Q: The target is a bacterial mRNA interferase: MFKRGGIYSVNLAVEGEGAKEPCPCLVVSNNISNEFSPVVTIVPLSFSNMEKIYEFETFLPAPNNGLGKDAKISSHIIITIDKTKVVGERLGFLTKGLMEKVDKSLKFQLGL

The starting binder is a nanobody, numbered sequentially along its chain: EVQLLESGGGEVQPGGSLRLSCAASGFTISNYFMSWYRQAPGKQREWVSVIYTGGATVYAESVKGRFTISRDNAKNTLYLQMSSLRAEDTAVYYCAKRDEEGIFGPTYWGQGTLVTVKP

The two are predicted to dock like this:
């Protein structure tokens, strides 16, 4: 069952590109949708330009993130995908405090 | 400068096991996401497994439960333990390193090692 704030490996390959390595992504869709919809909404993690954190980004420190590497959460890249694109088990969860920061970044990106 | 050298391929009977190794030089494997890919004759190269920097592992559905990715950080070496091998596992297997700037796909490849599962 997918949970908001969970980090998962997601196959973002475009049709016809063959099997690509999945990318770590954060689930940001609400848990009613996560339980009952065939789709989930995600934002990808980024591992570059770590010295700059824009308002649409949230820093995700390495300890306990399931990846073992500092990351940024790219709340400006919002993707809804079929649940079958998720590969493997949940890698980790964000803390409530980090999700609150992600919430702010999502609102910023969406003009809310 | 970055080099990945796969070994351990060979011929095996259906249901058999092989252990692939990938010796890395020019970088420390524990600092990067490391992956195995394979390419069967006449097919597109496909992802097999990844080990993340923190040690979590993810597998393609076709190999889940049969293959195990691991690493030995002291030897700077990535492994793929393959068991319950099937004819459809016949392929050249590649070790791959993911560039930090590339979100998708690896940026460095080894030469590959051939695994043949006899009919």
């Amino acid at each position: 069952m997918f949970k908001r704030g969970g980090i998962y490996s997601v196959n973002l390959a475009v049709e016809g590109e063959g099997a690509k390595e999945p990318c770590p992504c954060l689930v940001v869709s609400n848990n009613i949708s996560n339980e009952f919809s065939p789709v989930v909404t995600i934002v990808p993690l980024s591992f570059s330009n770590m010295e700059k954190i824009y308002e649409f980004e949230t820093f995700l420190p390495a300890p306990n993130n399931g990846l073992g590497k500092d990351a940024k959460i790219s709340s400006h890249i919002i993707i809804t995908i079929d649940k079958t694109k998720v590969v493997g088990e949940r890698l980790g969860f964000l803390t409530k405090g980090l999700m609150e920061k992600v919430d702010k970044s999502l609102k910023f990106q969406l003009g809310l | 400068e970055v080099q990945l050298l796969e070994s351990g391929g060979g011929e095996v009977q259906p249901g058999g096991s092989l252990r692939l190794s990938c010796a890395a030089s020019g970088f420390t494997i524990s600092n990067y996401f490391m992956s195995w890919y394979r390419q069967a004759p006449g097919k597109q190269r496909e992802w097999v497994s990844v080990i993340y920097t923190g040690g979590a592992t993810v597998y393609a559905e076709s190999v889940k439960g049969r293959f195990t990715i691991s690493r030995d950080n002291a030897k700077n070496t990535l492994y793929l333990q393959m068991s319950s091998l099937r004819a459809e596992d016949t392929a050249v297997y590649y070790c791959a390193k993911r560039d930090e700037e590339g979100i998708f796909g690896p940026t460095y490849w080894g030469q590959g090692t051939l695994v043949t599962v006899k009919p």

A: All structures and binding effects here are computed predictions, not measurements.

Q: Tighter or looser binding after mutating the binder's Ser35 to Tyr, Thr53 to Val, Val58 to Lys and Phe104 to Tyr?

A: Much looser, by prediction. In the parent sequence, Ser35 hydrogen-bonds to target Glu21, and Val58 rests against target Ser9 and Val87. The variant cannot be placed reliably, so its contacts reveal no culprit.

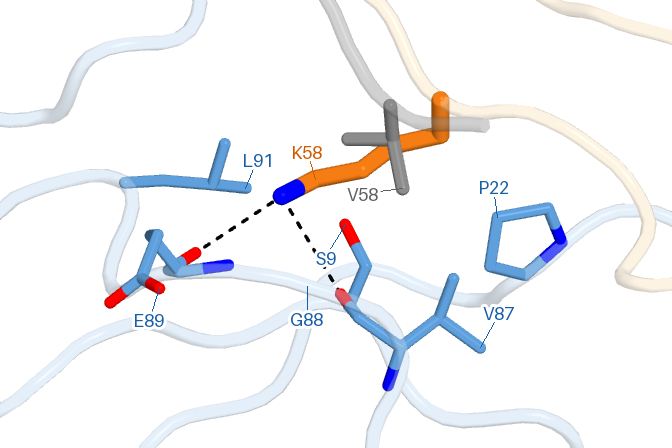
Binder Val58 to Lys, with the old side chain gray, the new one orange, and target residues including Ser9 and Val87 blue. These views use one predicted model apiece and draw its polar contacts as dashes; some don't hold up in repeat predictions, and the text doesn't count them.

Q: Suppose Tyr52 to Trp, Gly54 to Gln, Arg98 to Thr and Glu101 to Tyr are introduced. What happens to binding?

A: It is predicted to weaken greatly, and the binding geometry becomes uncertain. Threonine cannot reproduce Arg98's salt bridge to target Glu21, and Tyr52's hydrogen bond to target Ser9 may also suffer.

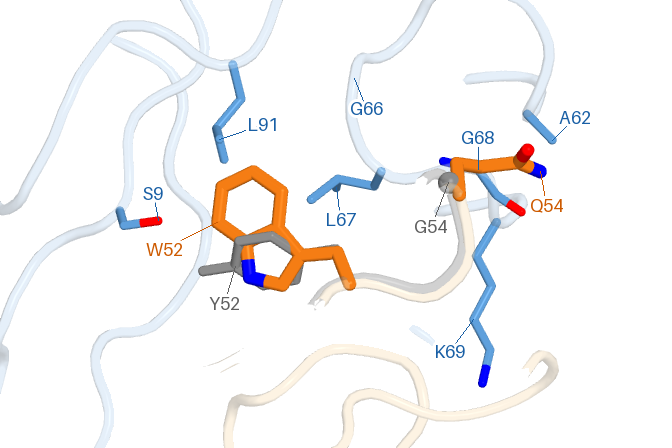
Tyr52 to Trp and Gly54 to Gln, overlaid on the parent's pose near target Ser9 and Leu67.

Q: Would a variant with Asn31 to Asp, Ser35 to Ala, Gly54 to Arg and Glu101 to His bind more weakly than the parent sequence, or more strongly?

A: Far more weakly, in the prediction. Alanine lacks the hydroxyl that Ser35 offers target Glu21, and arginine might crowd the backbone hydrogen bond between binder Gly54 and target Leu67. Without a dependable structure, both remain guesses.

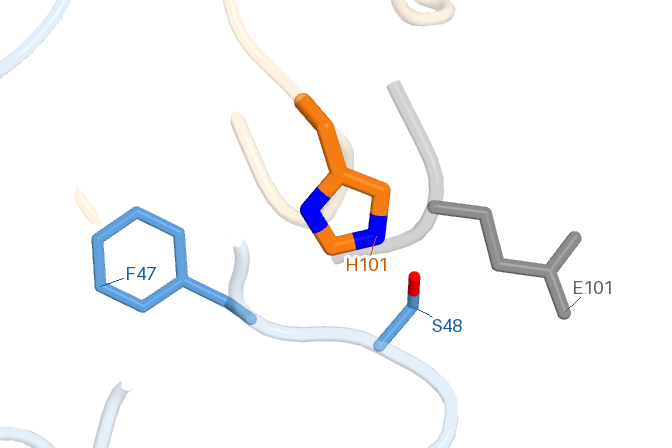
Glu101 to His, overlaid on the parent's pose near target Phe47 and Ser48.

Q: Are Tyr52 to Phe, Thr53 to Asn, Gly54 to Leu and Val58 to Ala likely to make the binder stickier?

A: No, it is predicted to be far less sticky. Together, the original CDR2 residues contact target Ser9, Leu67 and Val87. Removing Tyr52's hydroxyl and shortening Val58 could loosen that patch, but the new contacts are unresolved.

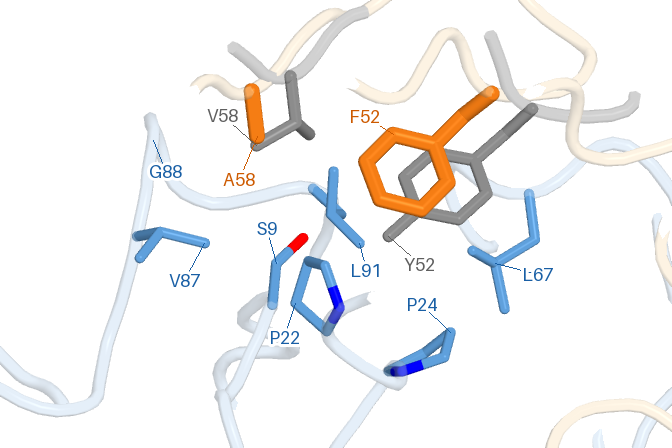
Tyr52 to Phe and Val58 to Ala near target Ser9, Leu67 and Val87.

Q: What happens when the binder carries Asn31 to Tyr, Phe33 to Val, Gly54 to Val and Arg98 to Lys?

A: Predicted binding deteriorates sharply. Binder Phe33 lies against target Phe47, Leu67 and Lys69, which valine may be too small to span. Lysine keeps Arg98's charge, but no trustworthy pose shows whether it reaches target Glu21.

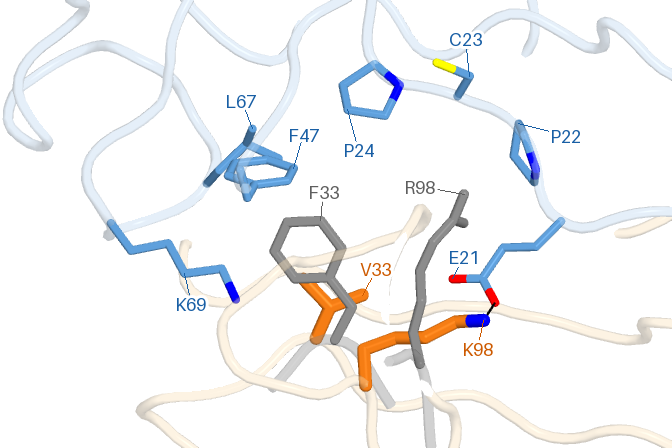
Phe33 to Val and Arg98 to Lys near target Glu21, Phe47 and Leu67.

Q: Tighter or looser after Tyr59 to Pro and Ile103 to Phe?

A: Looser, as modelled. Binder Phe103 presses against target Leu12 and Cys23, where isoleucine only grazes Cys23. However, Ser35 loses its hydrogen bond to target Glu21, and Thr53 its backbone bond to target Leu67. Proline may distort CDR2, or the new ring may nudge the binder.

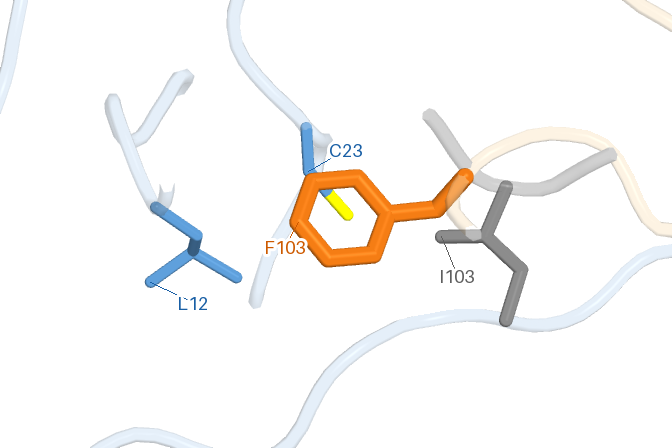
Ile103 to Phe beside target Leu12 and Cys23.

Q: Suppose the binder gets Phe104 to Ala, Pro106 to Ala and Thr107 to Gly. How does binding respond?

A: Little change is predicted. These CDR3 positions make no lasting target contact before or after, which may explain their tolerance. Binder Arg98 gains a hydrogen bond to target Pro22's backbone, but the parent sequence stays.

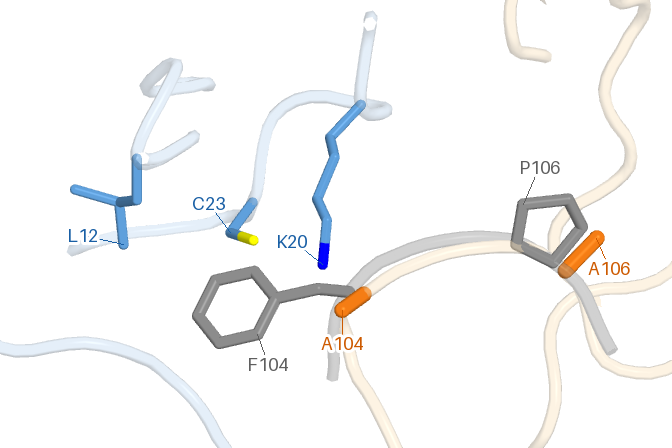
Phe104 to Ala and Pro106 to Ala near target Leu12, Lys20 and Cys23.

Q: Would Thr53 to Gly, Glu100 to Leu, Glu101 to Asp and Phe104 to Val make binding weaker or stronger?

A: Weaker, by prediction. Binder Leu100 gains packing and a backbone hydrogen bond with target Phe47. Gly53 keeps the bond to target Leu67 but loses threonine's packing against Gly68, a loss that may contribute.

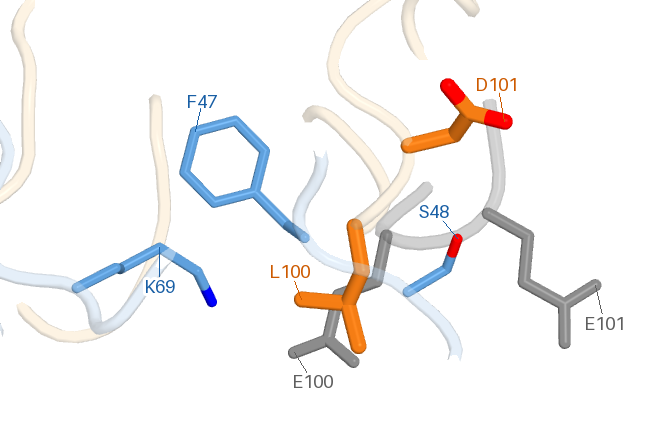
Glu100 to Leu and Glu101 to Asp near target Phe47, Ser48 and Lys69.

Q: Are Thr53 to Val and Gly54 to Ser likely to make the binder stickier?

A: Yes, it is predicted to be stickier, and this becomes the parent sequence. Both positions keep their backbone bonds to target Leu67. Val53 adds packing against target Lys69, while Ser54 touches Leu67 and hydrogen-bonds to target Gly66's backbone. These compact side chains seem to fit the target loop more snugly, although binder Tyr52 loses contact with target Pro24.

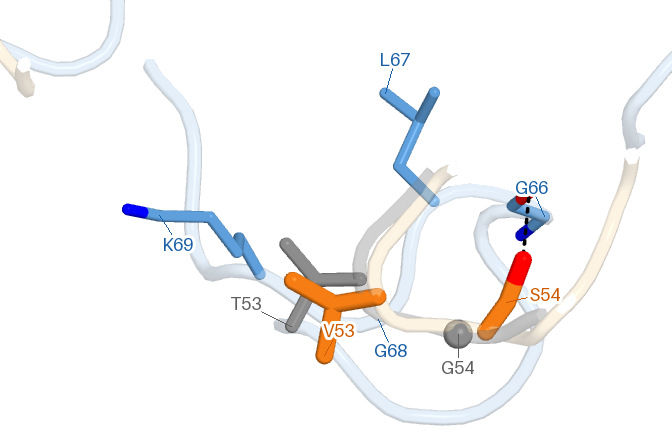
Thr53 to Val and Gly54 to Ser along target Gly66 through Lys69.

Q: What happens with Val53 to Thr, Ser54 to Gly, Phe104 to Val and Gly105 to Ala?

A: Computed binding deteriorates. Reverting positions 53 and 54 gives up their added contacts with target Lys69 and Gly66. That is the likeliest cause, since binder positions 104 and 105 hardly reach the target.

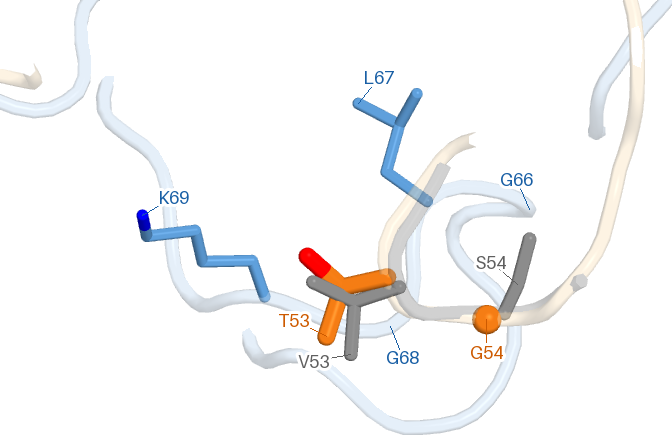
Val53 to Thr and Ser54 to Gly along target Gly66 through Lys69.

Q: Tighter or looser after Phe33 to Asn, Ser54 to Met, Glu100 to His and Pro106 to Asn?

A: Looser, as modelled, and the binder shifts. Asn33 loses the ring's packing, and His100 loses the salt bridge that Glu100 makes with target Lys69 in this parent. Met54 reaches target Leu67, Lys69 and Leu91, but both CDR2 backbone bonds to Leu67 disappear.

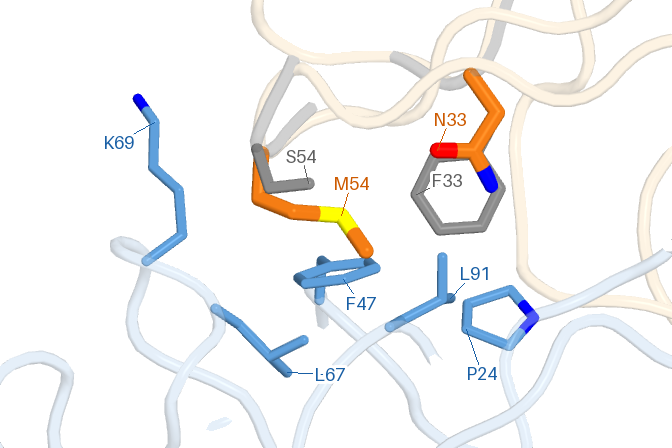
Ser54 to Met and Phe33 to Asn near target Phe47 and Leu67, with the parent overlaid on the new pose.

Q: Suppose Ser54 to Leu, Glu100 to Trp and Glu101 to His are introduced. What happens to binding?

A: It is expected to weaken greatly. Leu54 lies along target Gly66 through Gly68, but positions 53 and 54 lose their hydrogen bonds there. Trp100 trades the salt bridge to target Lys69 for packing against Phe47. Hydrophobic bulk seems a poor substitute for those polar links.

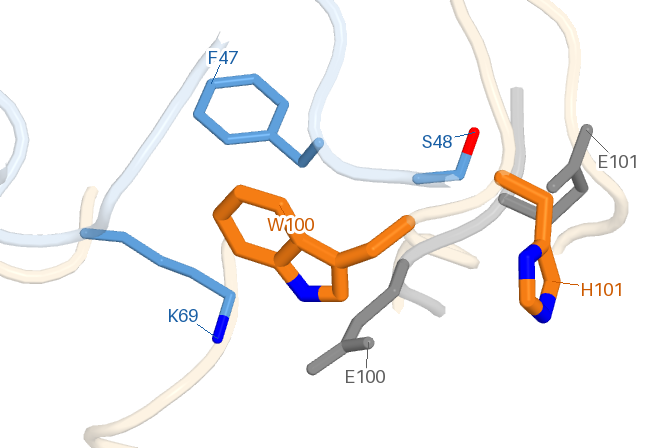
Glu100 to Trp and Glu101 to His near target Phe47, Ser48 and Lys69.

Q: Would Asn31 to Ser, Glu100 to Asp, Glu101 to Asp and Gly105 to Pro make binding weaker or stronger?

A: Stronger, by prediction, and all four carry forward. Asp101 hydrogen-bonds to target Ser46 and the Phe47 backbone, where glutamate only brushes Ser48. This may outweigh position 100's lost salt bridge to target Lys69. Ser31 makes scant contact, and Pro105 might stiffen CDR3, but no mutation's effect is isolated.

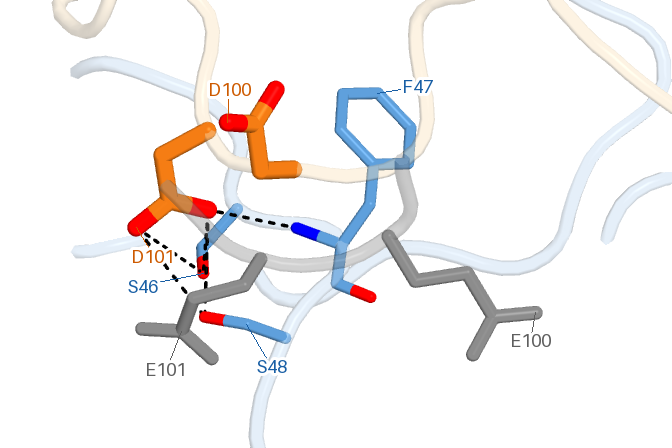
Glu100 to Asp and Glu101 to Asp near target Ser46 and Phe47, with the parent overlaid on the new pose.

Q: Are Phe33 to Glu, Val58 to Gln and Tyr59 to Met likely to make the binder stickier?

A: No, it is predicted to be far less sticky. Glu33 replaces aromatic packing with a negative charge near target Glu21. That probably costs more than Gln58 gains by hydrogen-bonding to target Ser9 and the Glu89 backbone.

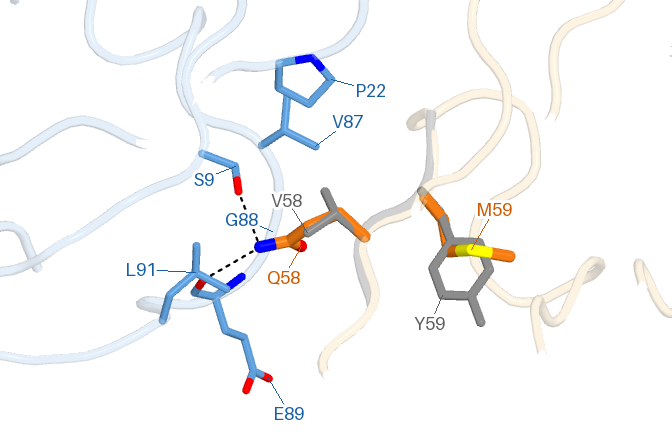
Val58 to Gln and Tyr59 to Met near target Ser9, Val87 and Glu89.

Q: What happens when the binder carries Asp99 to Asn, Pro106 to Ser and Thr107 to His?

A: Predicted binding improves, making this the parent sequence. His107 hydrogen-bonds to target Glu21, which threonine does not engage, while positions 99 and 106 still make no stable contact. Binder Asp101 loses its bonds, but Asp100 gains packing against target Phe47 and a salt bridge to Lys69, which also bonds to binder Ser31's backbone. The benefit may therefore be partly indirect.

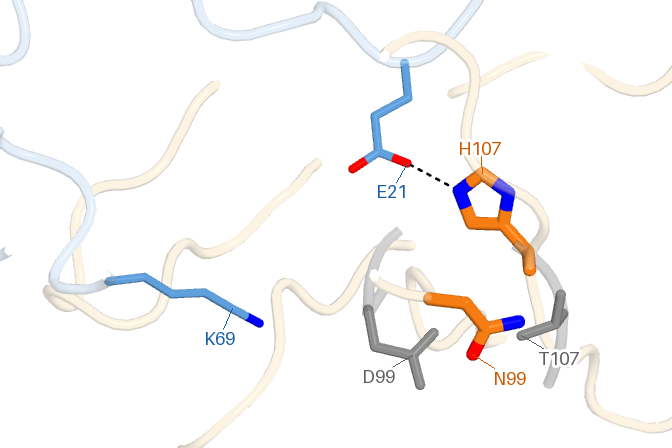
Thr107 to His and Asp99 to Asn with target Glu21 and Lys69.

Q: Tighter or looser after Tyr32 to Lys, Phe33 to Ser, Val53 to Glu and Ala56 to Tyr?

A: Much looser, as computed. Lys32 puts a positive charge beside target Lys69, and Ser33 gives up the ring's packing. Glu53 forms a salt bridge to target Lys69 but loses the backbone bond to Leu67. Tyr56's contacts with target Glu89 and Leu91 apparently cannot compensate.

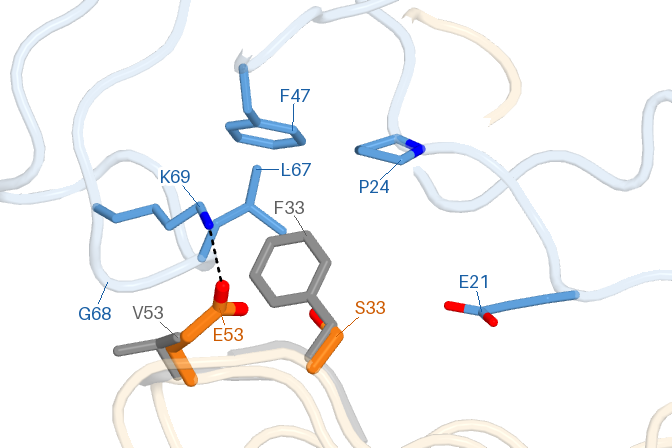
Val53 to Glu and Phe33 to Ser near target Phe47, Leu67 and Lys69.

Q: Suppose the binder gets Phe33 to Ser, Ile103 to Met and His107 to Trp. How does binding respond?

A: It is predicted to weaken. Met103 keeps contact with target Pro44 and Ile77 and adds Leu12, and Trp107 still bonds to target Glu21. Losing Phe33's packing is thus the main suspect, though binder Asp100 and Gln44 also lose contacts.

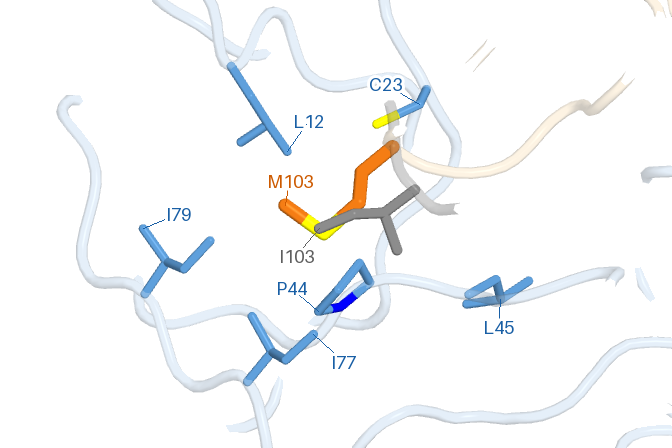
Ile103 to Met among target Leu12, Pro44 and Ile77.

Q: Would Ser35 to Gly and Val53 to Asp make binding weaker or stronger?

A: Weaker, by prediction. Asp53 keeps the backbone bond to target Leu67 and adds a salt bridge to Lys69. However, Gly35 loses the hydrogen bond to target Glu21, and binder Gln44 its bond to target Gly18. Those losses, or the cost of stripping water from aspartate, may outweigh the gain.

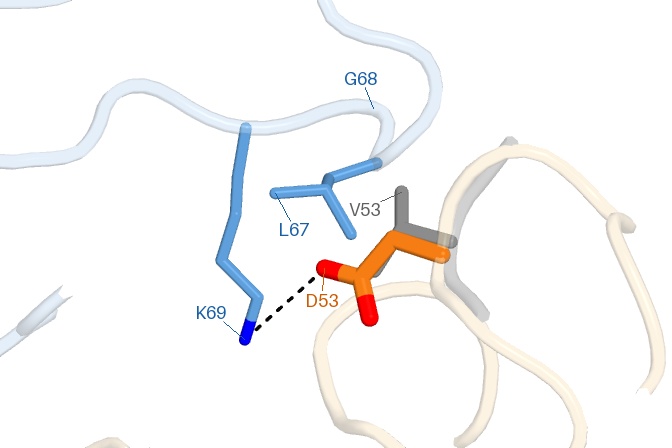
Val53 to Asp beside target Leu67, Gly68 and Lys69.

Q: Which design is best overall?

A: The one combining Asn31 to Ser, Thr53 to Val, Gly54 to Ser, Asp99 to Asn, Glu100 to Asp, Glu101 to Asp, Gly105 to Pro, Pro106 to Ser and Thr107 to His. Its interface is modelled with confidence, and it is predicted to bind far better than the start.

Its sequence is: EVQLLESGGGEVQPGGSLRLSCAASGFTISSYFMSWYRQAPGKQREWVSVIYVSGATVYAESVKGRFTISRDNAKNTLYLQMSSLRAEDTAVYYCAKRNDDGIFPSHYWGQGTLVTVKP

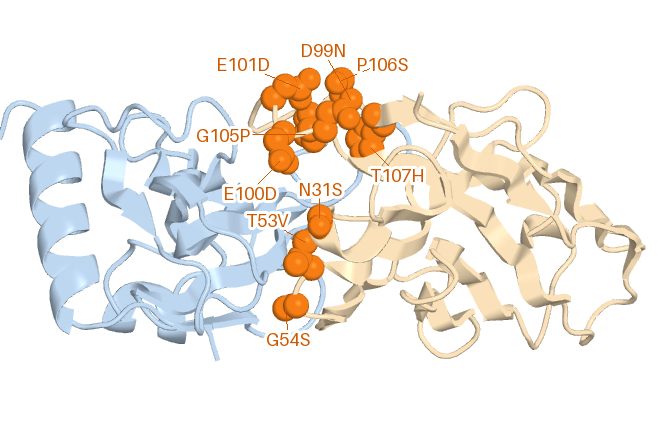
The final complex, with the target pale blue, the binder pale orange and side chains that differ from the start as orange spheres.

Q: What does this target want from a binder?

A: The predictions favor an aromatic ring at binder position 33, against target Phe47, Leu67 and Lys69, and hydrogen-bond donors around target Glu21, supplied by binder Ser35, Tyr37 and His107. In CDR2, they favor compact Val53 and Ser54, which preserve the backbone bonds to target Leu67, with Tyr52 bonding to target Ser9 and Val58 covering target Val87. In CDR3, acidic Asp100 pairs with target Lys69, and hydrophobic Ile103 meets target Pro44 and Ile77. The binder's framework residues Gln44, Glu46 and Trp47 hold the target stretch from Glu17 to Pro22.

They disfavor variants that replace Phe33 or Ser35, put bulk at position 54, or bring like charges near target Glu21 or Lys69. Because the mutations come in groups, these preferences are inferences, but added contacts repeatedly fail to rescue predicted binding when the central ring or the backbone bonds are lost.